Scientist: The target is the polymerase nucleotidyl transferase domain-containing protein from Paenibacillus.

Target sequence: MRSLKVADITTLSNNEKQAIILLKERLEQNFKLVKLIMFGSKARGDHNEHSDVDLMVLVEDPKTTEIREKLSELQFDVIMEQDAPLMSTIENYKNWLEEKDISLPFKDNIESEGVEIEI

Starting minibinder: MSEEKSEELLEQLEDKIERFLRRLERFMSKLIEKYRKKGANSPEDIETFLRIASTIVKRMPREFLESIADIIEKNQ

Structure prediction before any mutation:
């Protein structure tokens, strides 16, 4: 899986780039962020003008209802501020590595097509 | 499962449903308010509104289903 800076991801519009930068900053302030991975059509390059920006948020924090709700609120604020169609999912990094309670087809797709966001 | 345990489960489900509906209304209301203040009249503004509304609608049911699965897991 390649690692790129947001500025180098050519499938993203300017407001989408700004939204990912802002989201990453807020994730770092609120979670023990380990990785941020873009996947889906924007990562594959077969997107269209209506495609979402699909993100996997890997954290050391335990995956709880509170953690999912916190991500949801932060993401919706960024979506509204930047007019960007972010579609983020959060998972515990240890569970991700150990494949505990993780859909294997879903993980395989992300590992195969994903772009890790530097910083 | 005892009747007492089943009633506790139903109360938890009811709370999750009420919270889901409140959050959906809040997010949609904020979106509508934003576009009223902006004075959205152009095709571009309408397209952006629909794109963001679609993103909210795609995400909210998934979050709700995950919260229901948590309740079921906790009660086993």

Colleague: Every structure and binding outcome here comes from computation rather than measurement.

Scientist: What happens with F27Y and K58F in the binder?

Colleague: The pair is predicted to be tolerated. On helix 1, Y27 keeps phenylalanine's packing against target F76 and adds a hydrogen bond to D77. However, F58 on helix 2 gives up the salt bridge to target D52, and binder R23 and R26 lose theirs to target E73. Gains and losses may cancel, and the starting design remains the baseline.

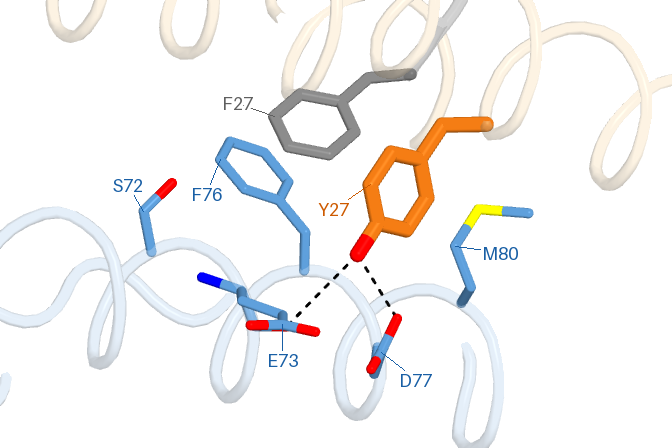
F27Y beside target E73, F76 and D77, with the old side chain gray, the new one orange and target residues blue. In every panel, a dashed line is a polar contact in that particular model; a bond that most other predictions lack is treated as absent in the text.

Scientist: And R23Q?

Colleague: It is predicted to leave binding about unchanged. Arginine hydrogen-bonds to target S72 and pairs with E73, but the mutant cannot be placed reliably, so what glutamine does is uncertain. The baseline stays.

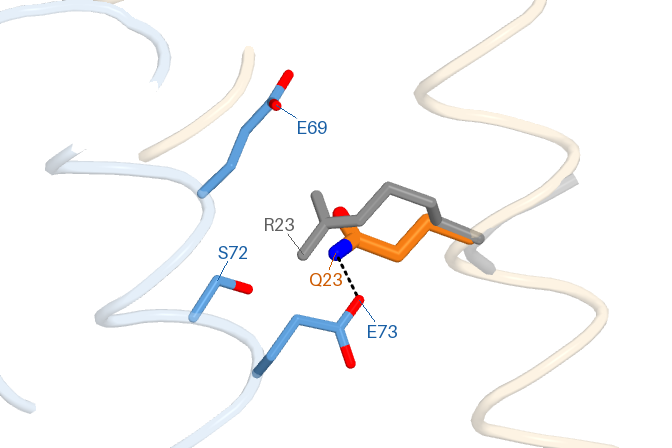
R23Q with target E69, S72 and E73.

Scientist: What about E47K with R59Q, on helix 2?

Colleague: Together they are predicted to boost binding greatly. Binder E47 sits near the like charge of target E49, and lysine turns that repulsion into a salt bridge. Q59 keeps arginine's contacts with target M87 and the S88 backbone, while trading packing on Q75 and F76 for a hydrogen bond to Q75. Either mutation could drive the gain, and both enter the baseline.

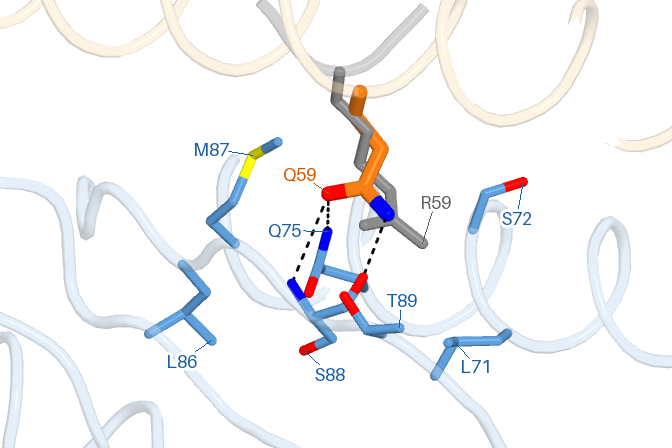
R59Q near target Q75, M87 and S88.

Scientist: How do R23S and E63T fare?

Colleague: They are predicted to be severely damaging, and no dependable pose emerges. In the baseline, binder R23 and E63 both reach target E69 and S72 from different helices. The shorter replacements may fall short of that patch.

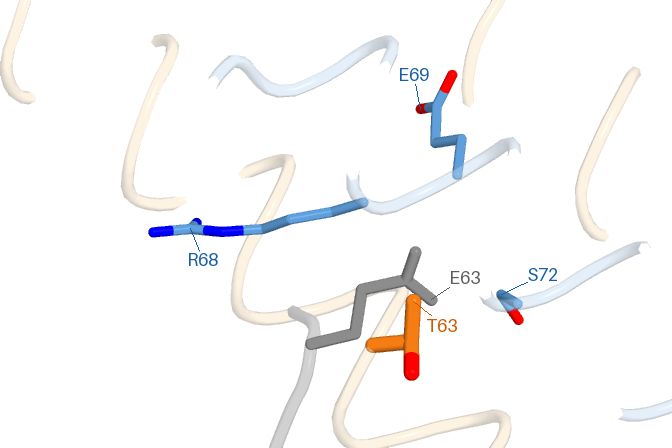
E63T with target R68, E69 and S72.

Scientist: Suppose we make T48K and R62K.

Colleague: That is predicted to be harmless, though not enough to replace the baseline. T48 rests against target D83, and R62 hydrogen-bonds to the target strand at S88 and T89. Neither lysine finds a lasting partner, so those contacts look dispensable, or are offset by a new salt bridge from binder K16 to target E69.

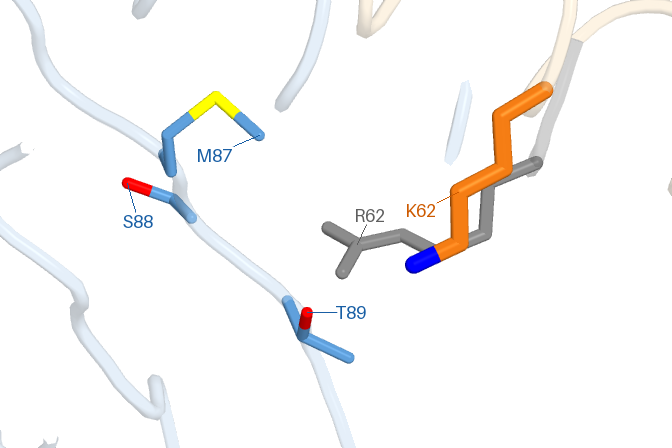
R62K beside target M87, S88 and T89.

Scientist: What does R23Y with S67R do?

Colleague: The combination is predicted to diminish binding sharply. Y23 lies against target S72 but lacks arginine's hydrogen bond there and its salt bridge to E73. R67, like the serine, only grazes the target, and binder E63 loses contact with target R68 and E69. Disruption of this polar network is a plausible cause.

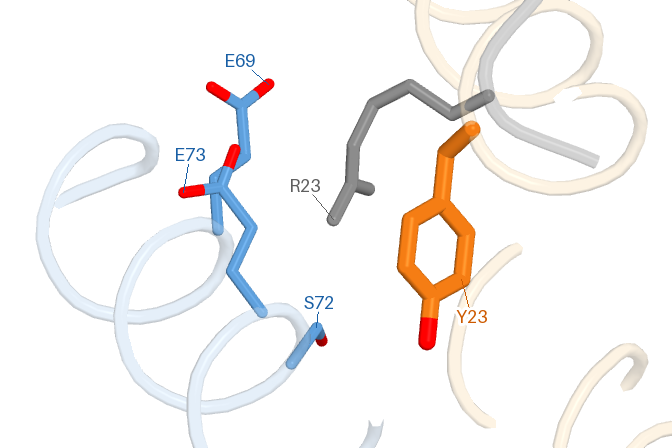
R23Y near target E69, S72 and E73.

Scientist: And R23F with E73L, at the binder's own position 73?

Colleague: This mutant is predicted to be very harmful, with no trustworthy placement on the target. Binder E73 has no stable contact to lose, whereas phenylalanine cannot supply R23's charge or hydrogen bonding. That casts suspicion on R23F without isolating it.

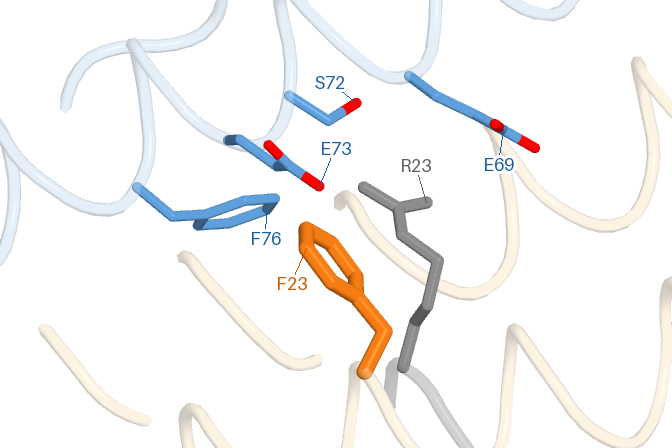
R23F with target E69, S72, E73 and F76.

Scientist: How about F27D and R62E?

Colleague: These are predicted to be damaging. D27 still touches target F76 but no longer packs on E73, and E62 drops the hydrogen bonds to the target strand. Binder R23 and R26 also lose their salt bridges to target E73. Added negative charge probably suits this acidic surface poorly.

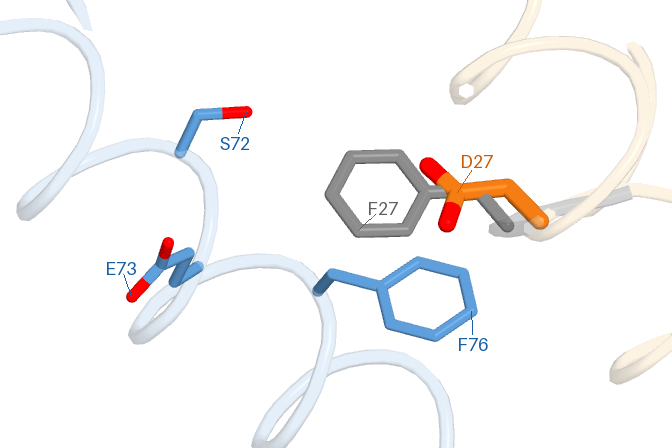
F27D beside target S72, E73 and F76.

Scientist: What if those positions become F27I and R62W?

Colleague: That too is predicted to diminish binding. I27 reaches target F76 but not E73, W62 makes no persistent contact, and the same two salt bridges disappear. A branched hydrophobic side chain may be a poor substitute for the flat ring, although tryptophan could contribute to the decline.

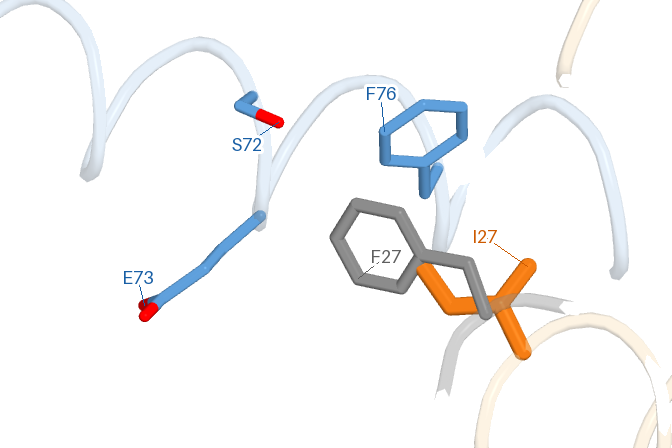
F27I beside target S72, E73 and F76.

Scientist: What comes of K34L with R51Q?

Colleague: They are predicted to be tolerated, so the baseline holds. On helix 1, L34 loses lysine's contacts with target M80 and its salt bridge to D83. On helix 2, Q51 gives up a salt bridge to target E16, keeps contact with S51 and P85, and settles against H50. One mutation might be masking the other.

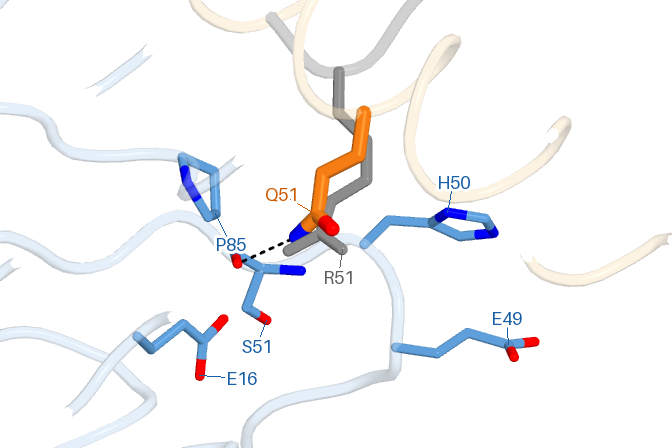
R51Q with target E16, H50, S51 and P85.

Scientist: And R19K with I56K?

Colleague: The pair is predicted to be highly damaging, and its pose is unreliable. R19K preserves the charge that pairs with target E69. I56K puts a charge where isoleucine packs against target F76, which seems the more disruptive change.

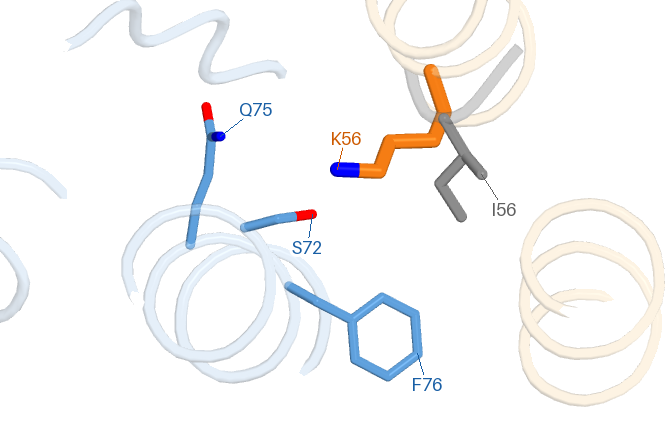
I56K near target S72, Q75 and F76.

Scientist: How does the design respond to K47Q and S67T?

Colleague: Binding is predicted to stay about level, and neither is kept. Q47 loses the salt bridge to target E49, while T67 packs on target T65, which serine only brushes. Avoiding repulsion at position 47 may matter more than forming a salt bridge.

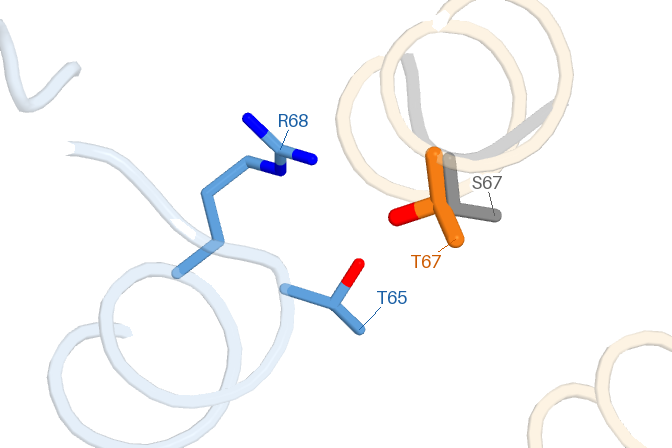
S67T with target T65 and R68.

Scientist: What about L31S and E63Y?

Colleague: Together they are predicted to diminish binding substantially. S31 largely loses leucine's packing on target M80. Y63 contacts target S72, F76 and the S88 backbone, but abandons glutamate's contacts with R68 and E69 and its hydrogen bond to S72. Either loss could be responsible.

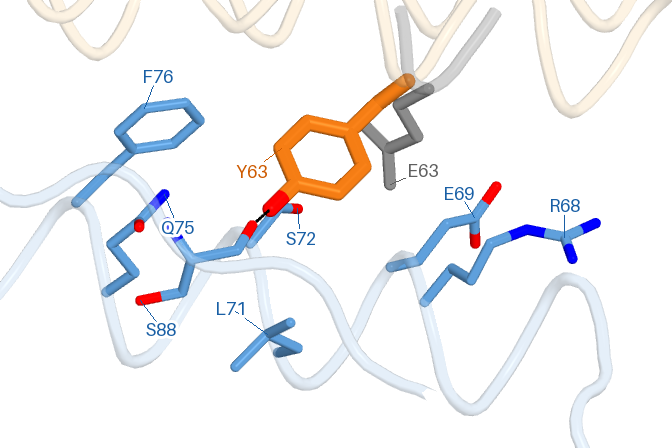
E63Y among target R68, E69, S72, F76 and S88.

Scientist: And R23V alone?

Colleague: It is predicted to be harmful. Valine keeps none of arginine's contacts with target E69, S72 and E73, and binder E63 also lets go of E69. Given the neutral but uncertain glutamine result on the starting design, length and polarity may count here, beyond charge alone.

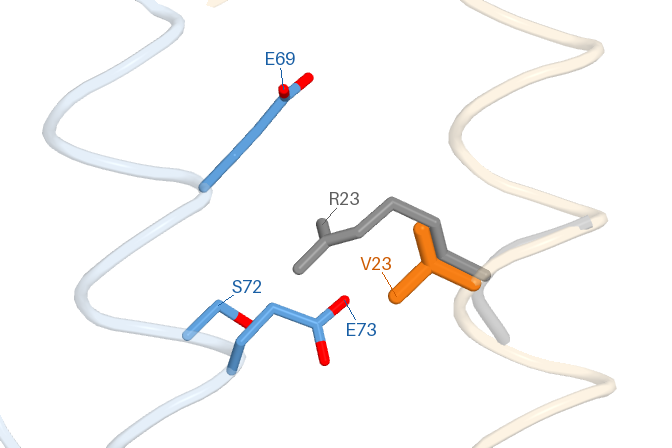
R23V with target E69, S72 and E73.

Scientist: What does R51Q do by itself?

Colleague: It is predicted to be advantageous and joins the baseline. Despite losing the salt bridge to target E16, glutamine hydrogen-bonds to the backbone of both H50 and S51 and packs on H50 and P85. The compact amide seems to fit this loop better, suggesting that K34L cancels the benefit when they are paired.

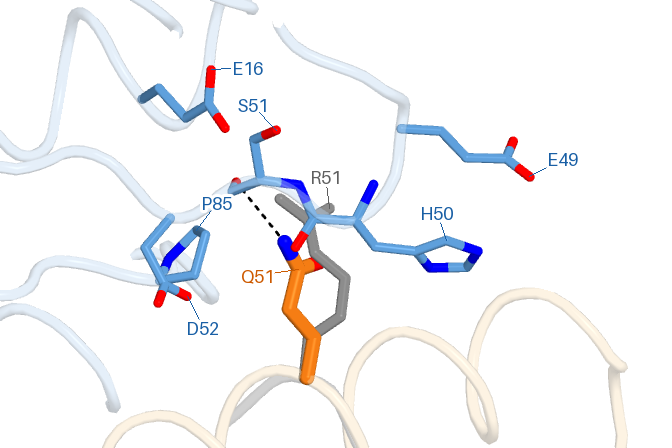
R51Q near target E16, H50, S51 and P85.

Scientist: How do K58R and D70S turn out?

Colleague: They are predicted to be damaging. R58 retains the salt bridge to target D52 but loses lysine's packing on M87, while S70 forfeits aspartate's salt bridge to target R68. Nothing evidently compensates, and the two effects cannot be separated.

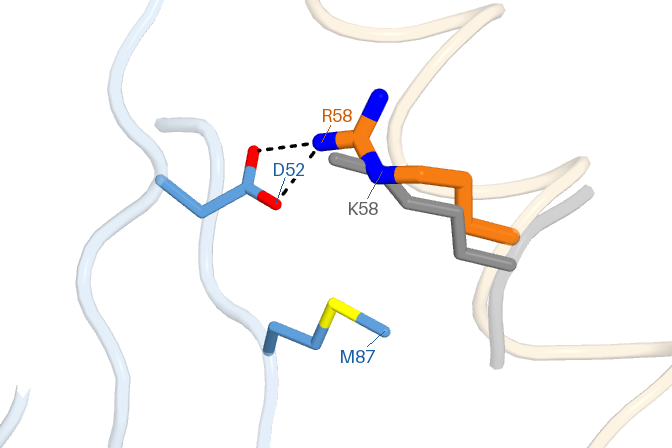
K58R with target D52 and M87.

Scientist: What about I52L with S67N?

Colleague: This mutant is predicted to boost binding and becomes the baseline. L52 keeps isoleucine's packing on target I79 and D83 and extends it to A84 and P85. N67 hydrogen-bonds to target T65 and R68, which serine scarcely reaches. Better shape fit and added polar contacts could both contribute.

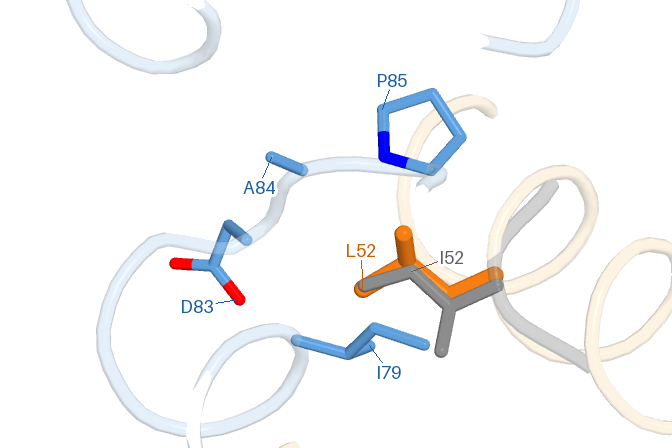
I52L among target I79, D83, A84 and P85.

Scientist: And F27K?

Colleague: That mutation is predicted to be harmful. Lysine gains a salt bridge to target E73 and a hydrogen bond to S72, and still touches F76, but binder R23 loses some contact with target E69 and E73. Lysine may compete with that arginine while packing less well than an aromatic ring.

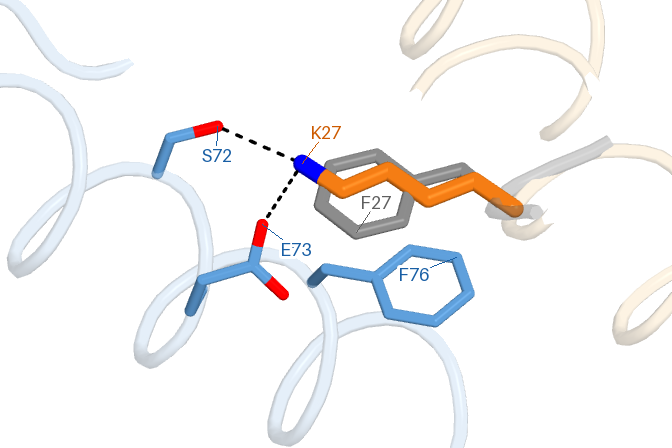
F27K with target S72, E73 and F76.

Scientist: What happens with R19K alone?

Colleague: It is predicted to be harmless, leaving the baseline in place. Lysine preserves the salt bridge to target E69. Although the baseline has since changed, this points to I56K as the likelier problem in their earlier pairing.

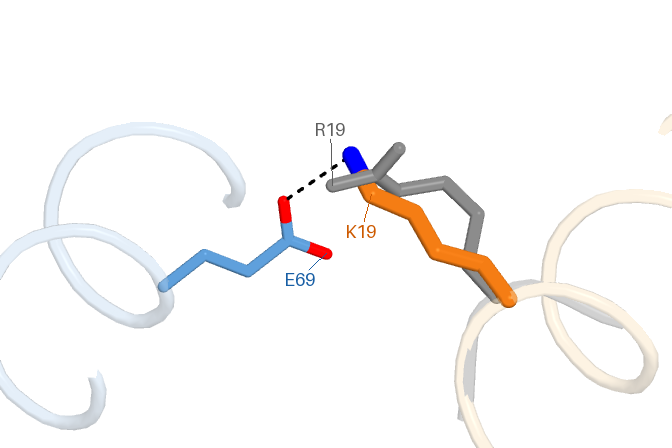
R19K beside target E69.

Scientist: Which design is best overall?

Colleague: The one carrying E47K, R51Q, I52L, R59Q and S67N. It is predicted to bind far better than the starting design, with a confidently modelled interface.

Final sequence: MSEEKSEELLEQLEDKIERFLRRLERFMSKLIEKYRKKGANSPEDIKTFLQLASTIVKQMPREFLENIADIIEKNQ

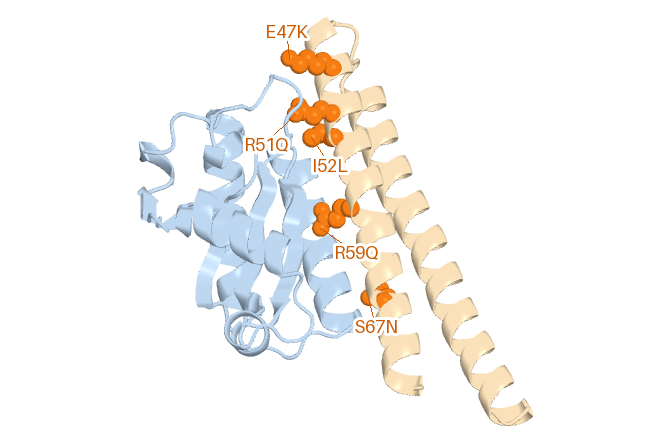
The final complex, with the target pale blue, the binder pale orange and side chains that differ from the start as orange spheres.

Scientist: So what does this target want from a binder?

Colleague: The predictions favor hydrophobic packing on target F76, I79 and M80, supplied by an aromatic residue at binder position 27 and aliphatic ones at 31, 52 and 56. Around that, they favor positive side chains at binder 19, 23, 26 and 34, facing target E69, E73 and D83, with arginine the best supported at 23.

Along helix 2, they favor lysine or glutamine at 47 and amides at 51, 59 and 67 for hydrogen bonding. K58 faces target D52, while E63 and D70 engage the region around target R68. Much of this evidence comes from paired mutations, so individual credit is tentative.

They argue against short or hydrophobic replacements for R23, losing the ring at 27, a charge at 56, and an acidic residue facing target E49. An extra salt bridge is not automatically an improvement, and a neutral side chain that fits can be preferable.